Biochemist: What is the target, and where is the site? Here are the sequences.

Target: MTIDKAKLLSSYAVFDSHPNGMLSLAEIDKALIHIAPDVAKDKPAIMRAYKASDKHGRQGAKKADGFISKDEFEGFVENLVKYDKIYKMFQGMDKDGDKRVNFTEFEAGRKKLGLTDGNARADFDEIDKNGGGFILFDEFCAYLTQF

Starting nanobody: QVQLVESGGGLVQAGGSLRLSCAASGRTSEIAATGWFRQAPGKEREIVGAIRWRDGRTYYADSVRGRVTISRDYAQNTVYLQMNSLKPEDTAVYYCAASNIGVFGVEDGEESFDYWGQGTQVTVSS

The predicted pose of the binder on its target:
Amino acid sequence: MTIDKAKLLSSYAVFDSHPNGMLSLAEIDKALIHIAPDVAKDKPAIMRAYKASDKHGRQGAKKADGFISKDEFEGFVENLVKYDKIYKMFQGMDKDGDKRVNFTEFEAGRKKLGLTDGNARADFDEIDKNGGGFILFDEFCAYLTQF
Amino acid sequence: QVQLVESGGGLVQAGGSLRLSCAASGRTSEIAATGWFRQAPGKEREIVGAIRWRDGRTYYADSVRGRVTISRDYAQNTVYLQMNSLKPEDTAVYYCAASNIGVFGVEDGEESFDYWGQGTQVTVSS
């Protein structure tokens, strides 16, 4: 299940179906159904990539305009590939499909993530910032993309 | 956008040691993890180990555990693979790879890595 980044980057015209140089979330969803249907179903990854890319590169007091410009498109595709990879890992751990990962699921799945050295409880608690006993997708992304 | 170049390969006698280097250039701020892979003649490419840049956590495959150490140099954007007690079965082309997320699993080895070097040959003579 490998996203073809080059295909996505070359497909801007398919995304911008009302060719105004500005992509709405609806245009993104529609294009992905056609170009990369496996990615299209991963709505949390799409949403996170959309939000991250709409903010990037903007200066100061300028607010996000709710669209992805042509200049932001490469960044969006890079974020989409990254967050879709993470989302698929998250789904693999979320055995009961409740869109959150408890400690038992995390402990069982951490081998696949290469996190077998160290303390599973400590790793879980670091990700679960609010102490709710569950890891949400956005918390998982924040933990995995720290540098 | 990220380029990786391996160096340090060569011929070494069994029982010897060798250090490989993986120098990164380009948008290196996107690198969250660096891994080492190897491919012996006629075999599938396999992970050797990996390091997470954020905290230096490492993973090592069982076949090399105890004989290799992976380390990083932030100033040089370089990751090292120190190999000791080398065996003829360690003969392979060694590749470094980089990922923009801070995890890597045995089952998801190559799929977790987005950027790949050209490889460097290591030959261990008996």
């Amino acid at each position: 299940m490998t996203i073809d980044k080059a295909k996505l980057l070359s497909s801007y015209a398919v995304f911008d179906s009302h060719p105004n140089g500005m992509l709405s979330l609806a245009e993104i969803d529609k294009a992905l159904i056609h170009i990369a249907p496996d990615v299209a179903k991963d709505k949390p990854a799409i949403m996170r990539a959309y939000k991250a890319s709409d903010k990037h590169g903007r200066q100061g007091a300028k607010k996000a305009d709710g669209f992805i410009s042509k200049d932001e498109f490469e960044g969006f595709v890079e974020n989409l590939v990254k967050y879709d990879k993470i989302y698929k890992m998250f789904q693999g751990m979320d055995k009961d499909g409740d869109k959150r990962v408890n400690f038992t699921e995390f402990e069982a799945g951490r081998k696949k993530l290469g996190l077998t050295d160290g303390n599973a409880r400590a790793d879980f608690d670091e990700i679960d910032k609010n102490g709710g006993g569950f890891i949400l997708f956005d918390e998982f992304c924040a933990y995995l993309t720290q540098f | 956008q990220v380029q990786l170049v391996e160096s340090g390969g060569g011929l070494v006698q069994a029982g010897g040691s060798l250090r490989l280097s993986c120098a990164a250039s380009g948008r290196t701020s996107e690198i969250a993890a660096t891994g080492w892979f190897r491919q012996a003649p006629g075999k599938e490419r396999e992970i050797v180990g990996a390091i997470r840049w954020r905290d230096g956590r490492t993973y090592y495959a069982d076949s090399v555990r105890g004989r290799v150490t992976i380390s990083r140099d932030y100033a040089q954007n370089t990751v090292y693979l120190q190999m000791n007690s080398l065996k003829p079965e360690d003969t392979a082309v060694y590749y470094c790879a980089a990922s923009n997320i801070g995890v890597f699993g045995v089952e998801d080895g190559e799929e977790s890595f987005d950027y790949w070097g050209q490889g460097t040959q290591v030959t261990v003579s008996s």

Structural biologist: It is an EF-hand domain-containing protein from Chytridiomycetes. Its site includes a helical face around Lys85, a loop around Leu115 and the C-terminal end, with each chain numbered sequentially. All structures and binding effects here are computed, not measured.

Biochemist: Does replacing the binder's arginine 54 with glutamate enhance affinity, reduce it or do neither?

Structural biologist: It reduces predicted affinity. This CDR2 arginine forms a salt bridge with target Glu126 and lies against Tyr143, Gln146 and Phe147. The variant cannot be placed reliably, but Glu126 would plausibly repel glutamate.

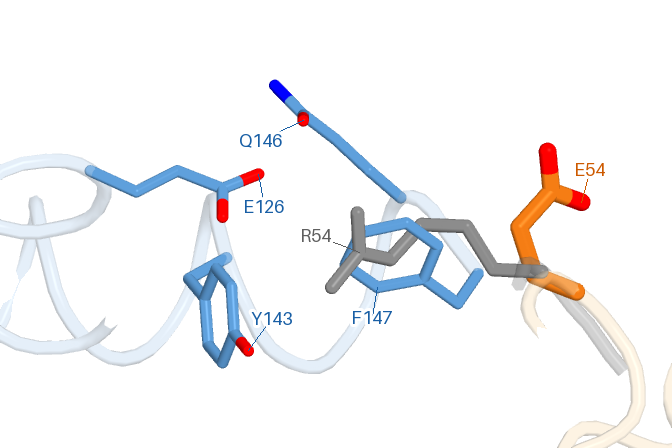
Arginine 54 (gray) to glutamate (orange), with target Glu126, Tyr143, Gln146 and Phe147 in blue. Here and below, any dashes link polar atoms that lie close in one sampled model; the discussion ignores those that don't recur across predictions.

Biochemist: Does binding rise after changing valine 103 to alanine?

Structural biologist: Yes, predicted binding rises, making this the running best. In CDR3, valine touches target Met89, Leu113 and Leu144; alanine keeps only Leu113. However, binder Val106 gains a backbone hydrogen bond with target Lys112, so less bulk may let the loop settle better.

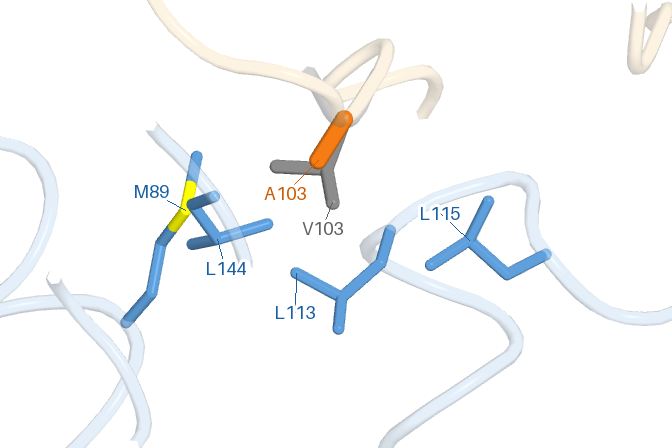
Valine 103 to alanine, with target Met89, Leu113, Leu115 and Leu144.

Biochemist: Does binding survive glycine 109 to alanine intact?

Structural biologist: Yes, and it is predicted to improve, so the replacement stays. Neither residue contacts the target steadily, though binder Ala50 and Arg52 now meet target Leu115. Alanine may restrain CDR3, being less flexible than glycine.

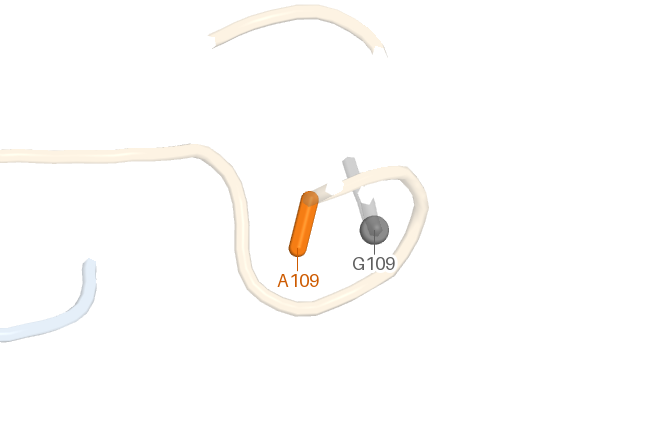
Glycine 109 to alanine, with no target residue close enough to draw.

Biochemist: True or false: the isoleucine 101 to arginine variant binds less tightly than the running best.

Structural biologist: True, far less tightly in the prediction. This CDR3 isoleucine nestles among target Lys82, Lys85, Ile86 and Leu144. The variant's placement is uncertain, but a positive charge probably suits neither the nonpolar residues nor the lysines.

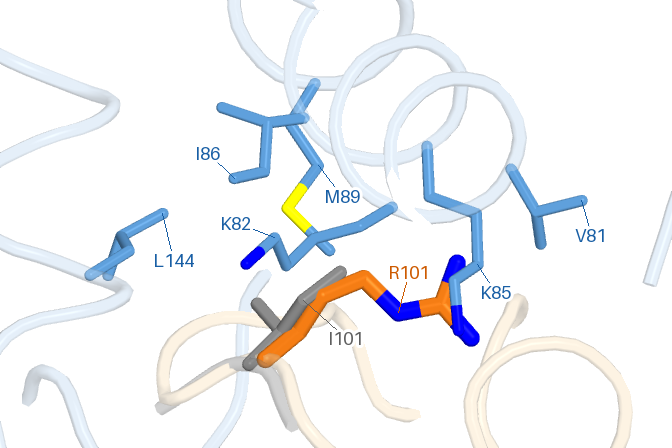
Isoleucine 101 to arginine, overlaid on the earlier pose, with target Lys82, Lys85, Ile86 and Leu144.

Biochemist: Claim: alanine 103 to tryptophan makes a better binder. Agree or disagree?

Structural biologist: Disagree; predicted binding is far worse. In the running best, alanine touches only target Leu144, while tryptophan also reaches Phe106, Leu113, Thr116, Phe140 and Tyr143. Yet binder Val106 loses its packing against target Lys112, suggesting that the ring disturbs the loop's fit.

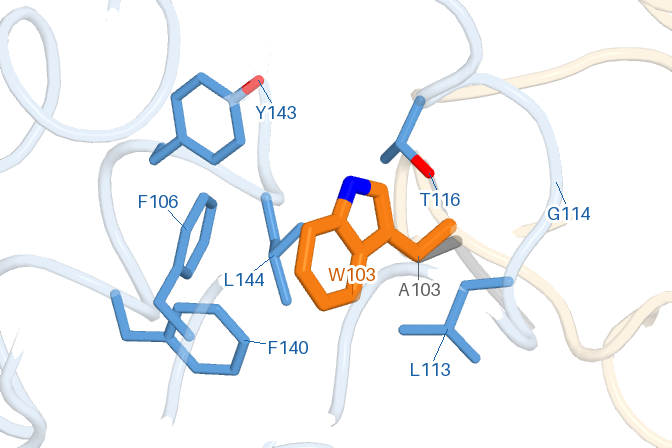
Alanine 103 to tryptophan, with target Phe106, Leu113, Phe140, Tyr143 and Leu144.

Biochemist: Is phenylalanine 104 to asparagine worth trying?

Structural biologist: Probably not; binding is predicted to fall sharply. This CDR3 ring rests on target Gly114 and Leu115. Asparagine keeps the backbone hydrogen bond to Gly114 and adds one to Leu113, but these apparently cannot replace the nonpolar packing.

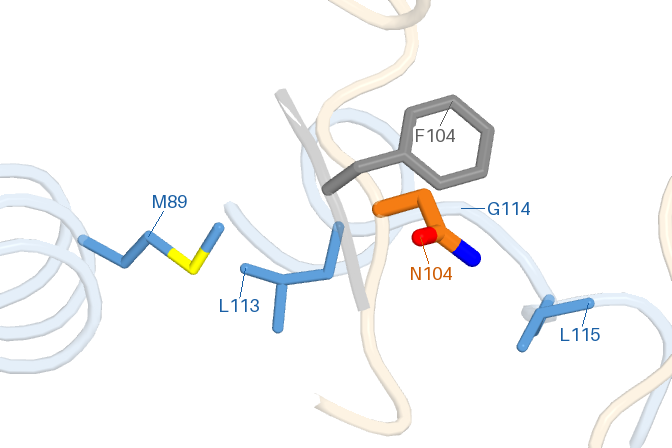
Phenylalanine 104 to asparagine, with target Leu113, Gly114 and Leu115.

Biochemist: Classify serine 29 to phenylalanine as affinity-enhancing, affinity-reducing or neutral.

Structural biologist: Neutral, as modelled, so serine stays. Either residue at this CDR1 position only grazes target Phe147, so the ring seems to find little to grip.

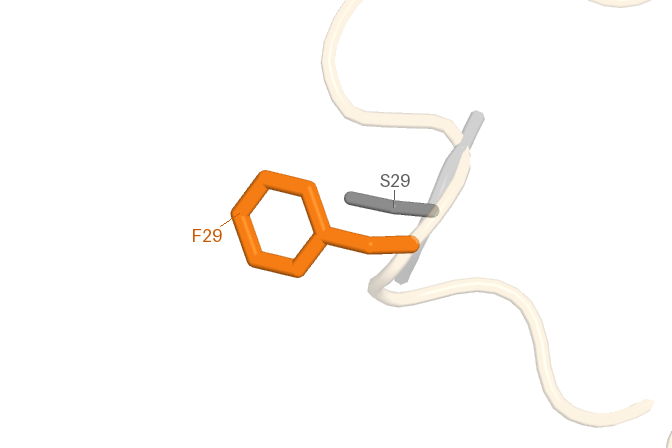
Serine 29 to phenylalanine, with no target residue close enough to draw.

Biochemist: Determine whether binding rises with alanine 50 to tryptophan.

Structural biologist: No, predicted binding falls steeply. This CDR2 alanine sits against target Leu115, whereas tryptophan merely brushes Gly114. Binder Arg52 also loses its packing against that leucine, suggesting there is too little room for the ring.

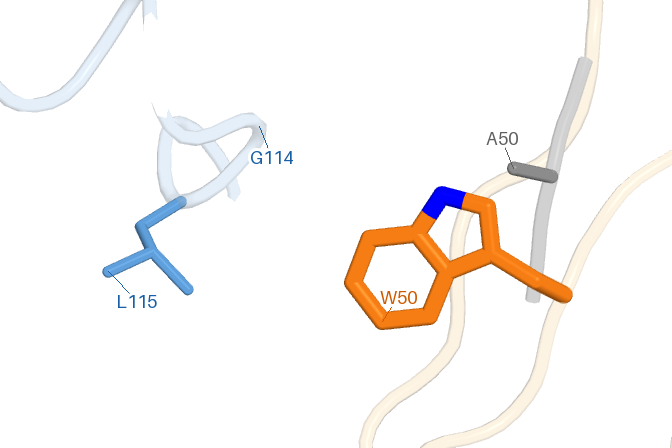
Alanine 50 to tryptophan, with target Gly114 and Leu115.

Biochemist: Does binding survive arginine 54 to lysine intact?

Structural biologist: No, it is predicted to weaken. Lysine touches target Phe147 but loses the Glu126 salt bridge and both packing and hydrogen bonding with Tyr143. Charge alone seems insufficient; arginine's reach and flat guanidinium group probably matter.

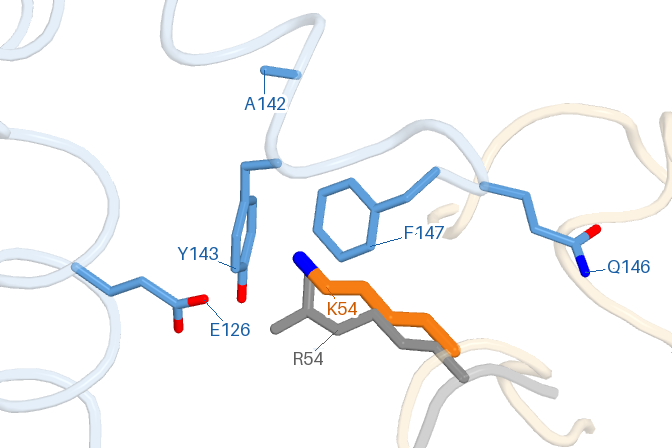
Arginine 54 to lysine, with target Glu126, Tyr143 and Phe147.

Biochemist: True or false: the serine 112 to phenylalanine variant binds less tightly than the running best.

Structural biologist: False; it is predicted to bind more tightly and becomes the running best. This CDR3 serine hardly reaches target Lys85 and Met89, while phenylalanine packs against both. Methionine and lysine's hydrocarbon stem plausibly give the ring a nonpolar surface to cover.

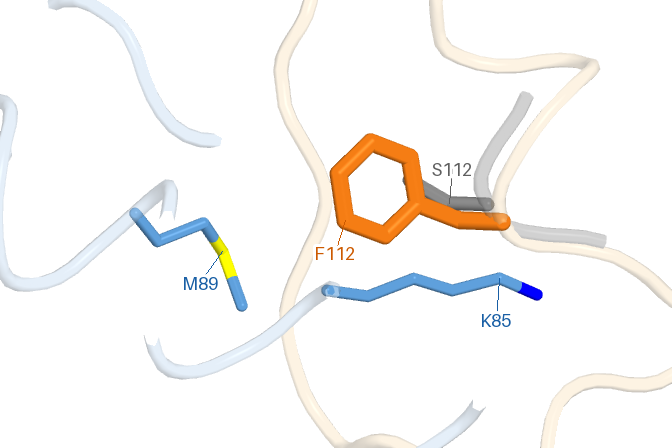
Serine 112 to phenylalanine, with target Lys85 and Met89.

Biochemist: Claim: phenylalanine 104 to tyrosine makes a better binder. Agree or disagree?

Structural biologist: Disagree; modelled binding is much worse. Tyrosine keeps the backbone bond and packing with target Gly114 but loses Leu115, whose hydrogen bond with binder Arg52 also disappears. The added hydroxyl may be hard to accommodate.

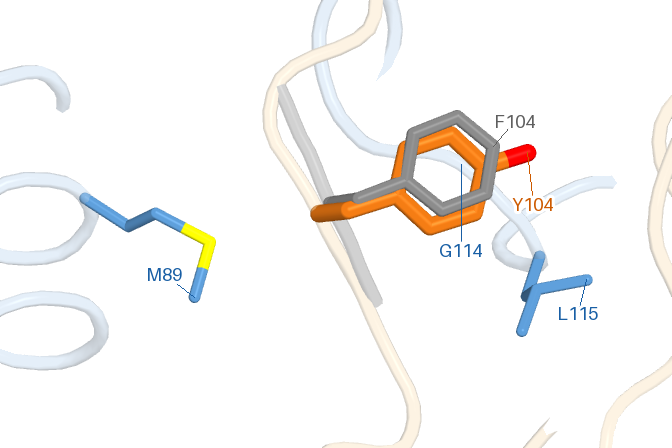
Phenylalanine 104 to tyrosine, with target Met89, Gly114 and Leu115.

Biochemist: I'm thinking about alanine 103 to isoleucine. Worth it?

Structural biologist: Probably not; a large drop is predicted. Isoleucine trades target Leu144 for Met89 and Leu113, and binder Ala50 comes away from target Leu115. With valine and tryptophan also trailing alanine, small size seems to matter here.

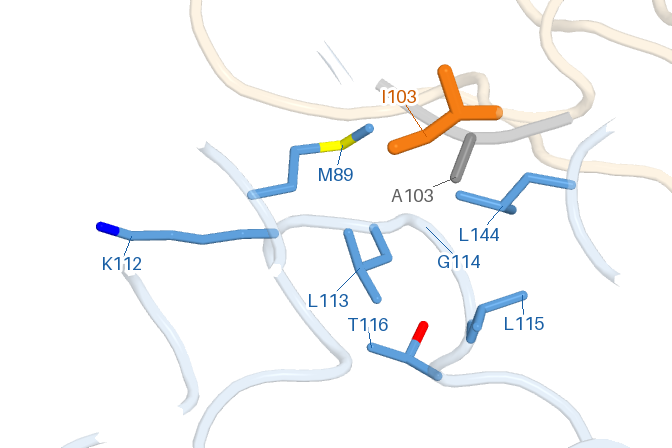
Alanine 103 to isoleucine, with target Met89, Leu113, Leu115 and Leu144.

Biochemist: How would you classify tyrosine 59 to leucine?

Structural biologist: Strongly affinity-reducing, by prediction. This CDR2 tyrosine lies against target Gly114 and Leu115, while leucine makes no lasting contact, perhaps for lack of reach. Binder Ala50 and Arg52 lose their hold on target Leu115 too.

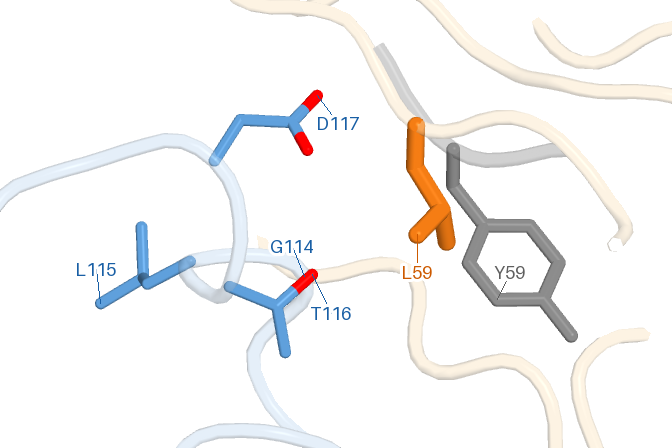
Tyrosine 59 to leucine, with target Gly114 through Asp117.

Biochemist: Does binding rise with phenylalanine 112 to asparagine?

Structural biologist: No, computed binding falls a long way. The ring's packing against target Lys85 and Met89 dwindles to a glancing touch. Like serine, asparagine is probably too small and polar for this patch.

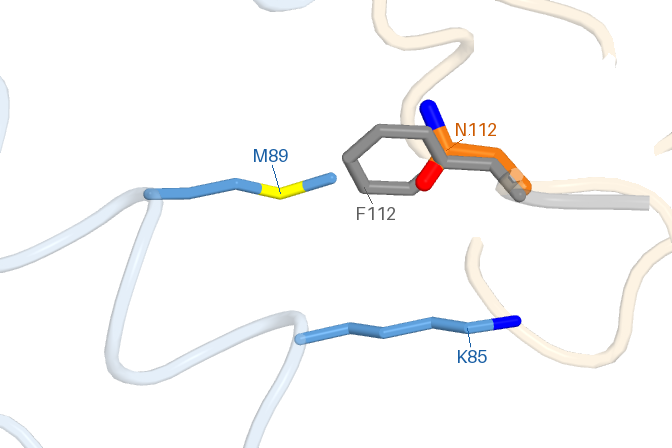
Phenylalanine 112 to asparagine, with target Lys85 and Met89.

Biochemist: Does binding survive phenylalanine 104 to leucine intact?

Structural biologist: No, it is expected to weaken. Leucine loses the packing against target Gly114 and Leu115, and its backbone bond shifts to Leu113. Being nonpolar is apparently not enough without the flat ring.

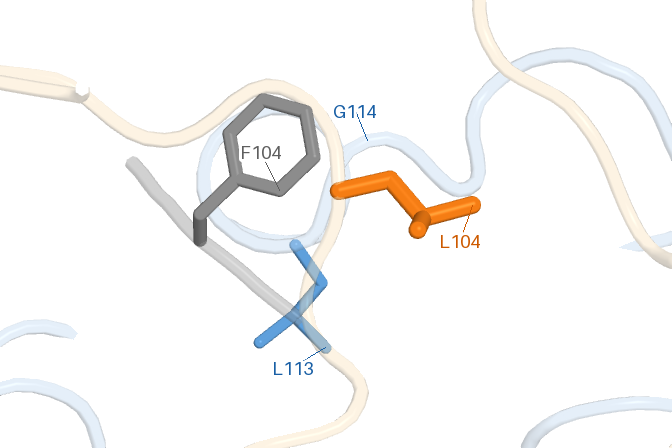
Phenylalanine 104 to leucine, the old binder overlaid on the new pose, with target Leu113 and Gly114.

Biochemist: True or false: the valine 106 to asparagine variant binds less tightly than the running best.

Structural biologist: True, by a wide predicted margin. This CDR3 valine touches target Lys112 and Leu113 and pairs backbones with that lysine. Asparagine instead hydrogen-bonds to the backbone of target Lys111, suggesting that nonpolar packing helps keep the loop aligned.

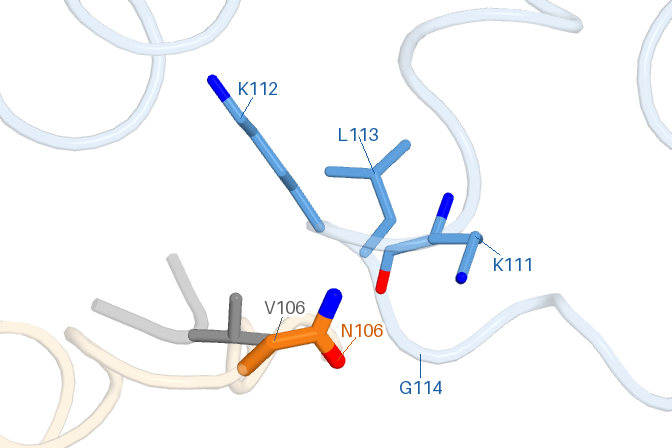
Valine 106 to asparagine, with target Lys111 through Gly114.

Biochemist: Claim: arginine 27 to lysine makes a better binder. Agree or disagree?

Structural biologist: Disagree; predicted binding is about equal, so arginine stays. Its salt bridge from CDR1 to target Glu78 disappears and lysine finds no steady partner, so that bridge probably contributes little.

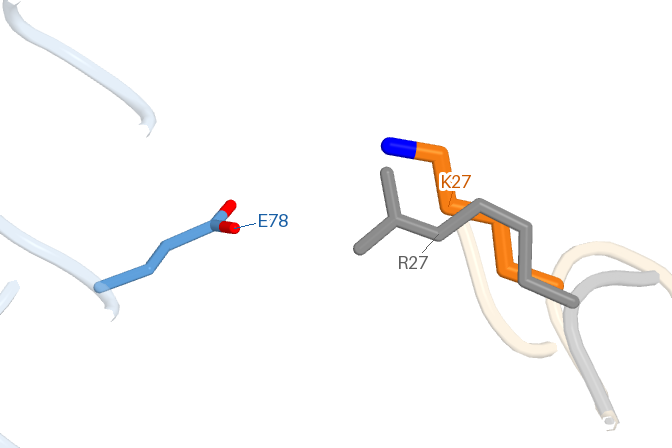
Arginine 27 to lysine, with target Glu78.

Biochemist: Which design is best overall?

Structural biologist: The one combining valine 103 to alanine, glycine 109 to alanine and serine 112 to phenylalanine. It is predicted to bind far better than the start, with a confidently modelled interface.

Its sequence: QVQLVESGGGLVQAGGSLRLSCAASGRTSEIAATGWFRQAPGKEREIVGAIRWRDGRTYYADSVRGRVTISRDYAQNTVYLQMNSLKPEDTAVYYCAASNIGAFGVEDAEEFFDYWGQGTQVTVSS

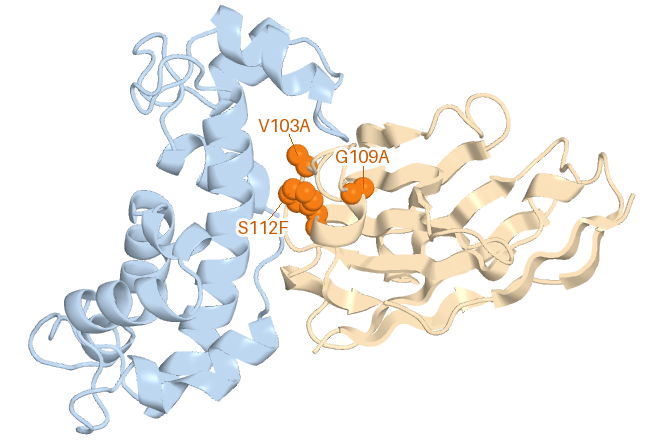
The final complex, with the target pale blue, the binder pale orange and the replaced side chains as orange spheres.

Biochemist: What does this target want from a binder?

Structural biologist: The predictions favor nonpolar CDR3 side chains that fit closely: Ile101 and Phe112 against the target's Lys85 helix, and Phe104 and Val106 along target residues 112 to 115, supported by backbone hydrogen bonds. In CDR2, they favor Ala50, Arg52 and Tyr59 around target Leu115, and arginine at 54 facing target Glu126. Alanine is preferred at binder positions 103 and 109, while 27 and 29 tolerate the replacements tried.

On the binder, they argue against bulk at 50 or 103, positive charge at 101, glutamate at 54, leucine at 59, and small polar residues at 104, 106 or 112. Even close substitutes, such as lysine at 54 or tyrosine at 104, are predicted to weaken binding.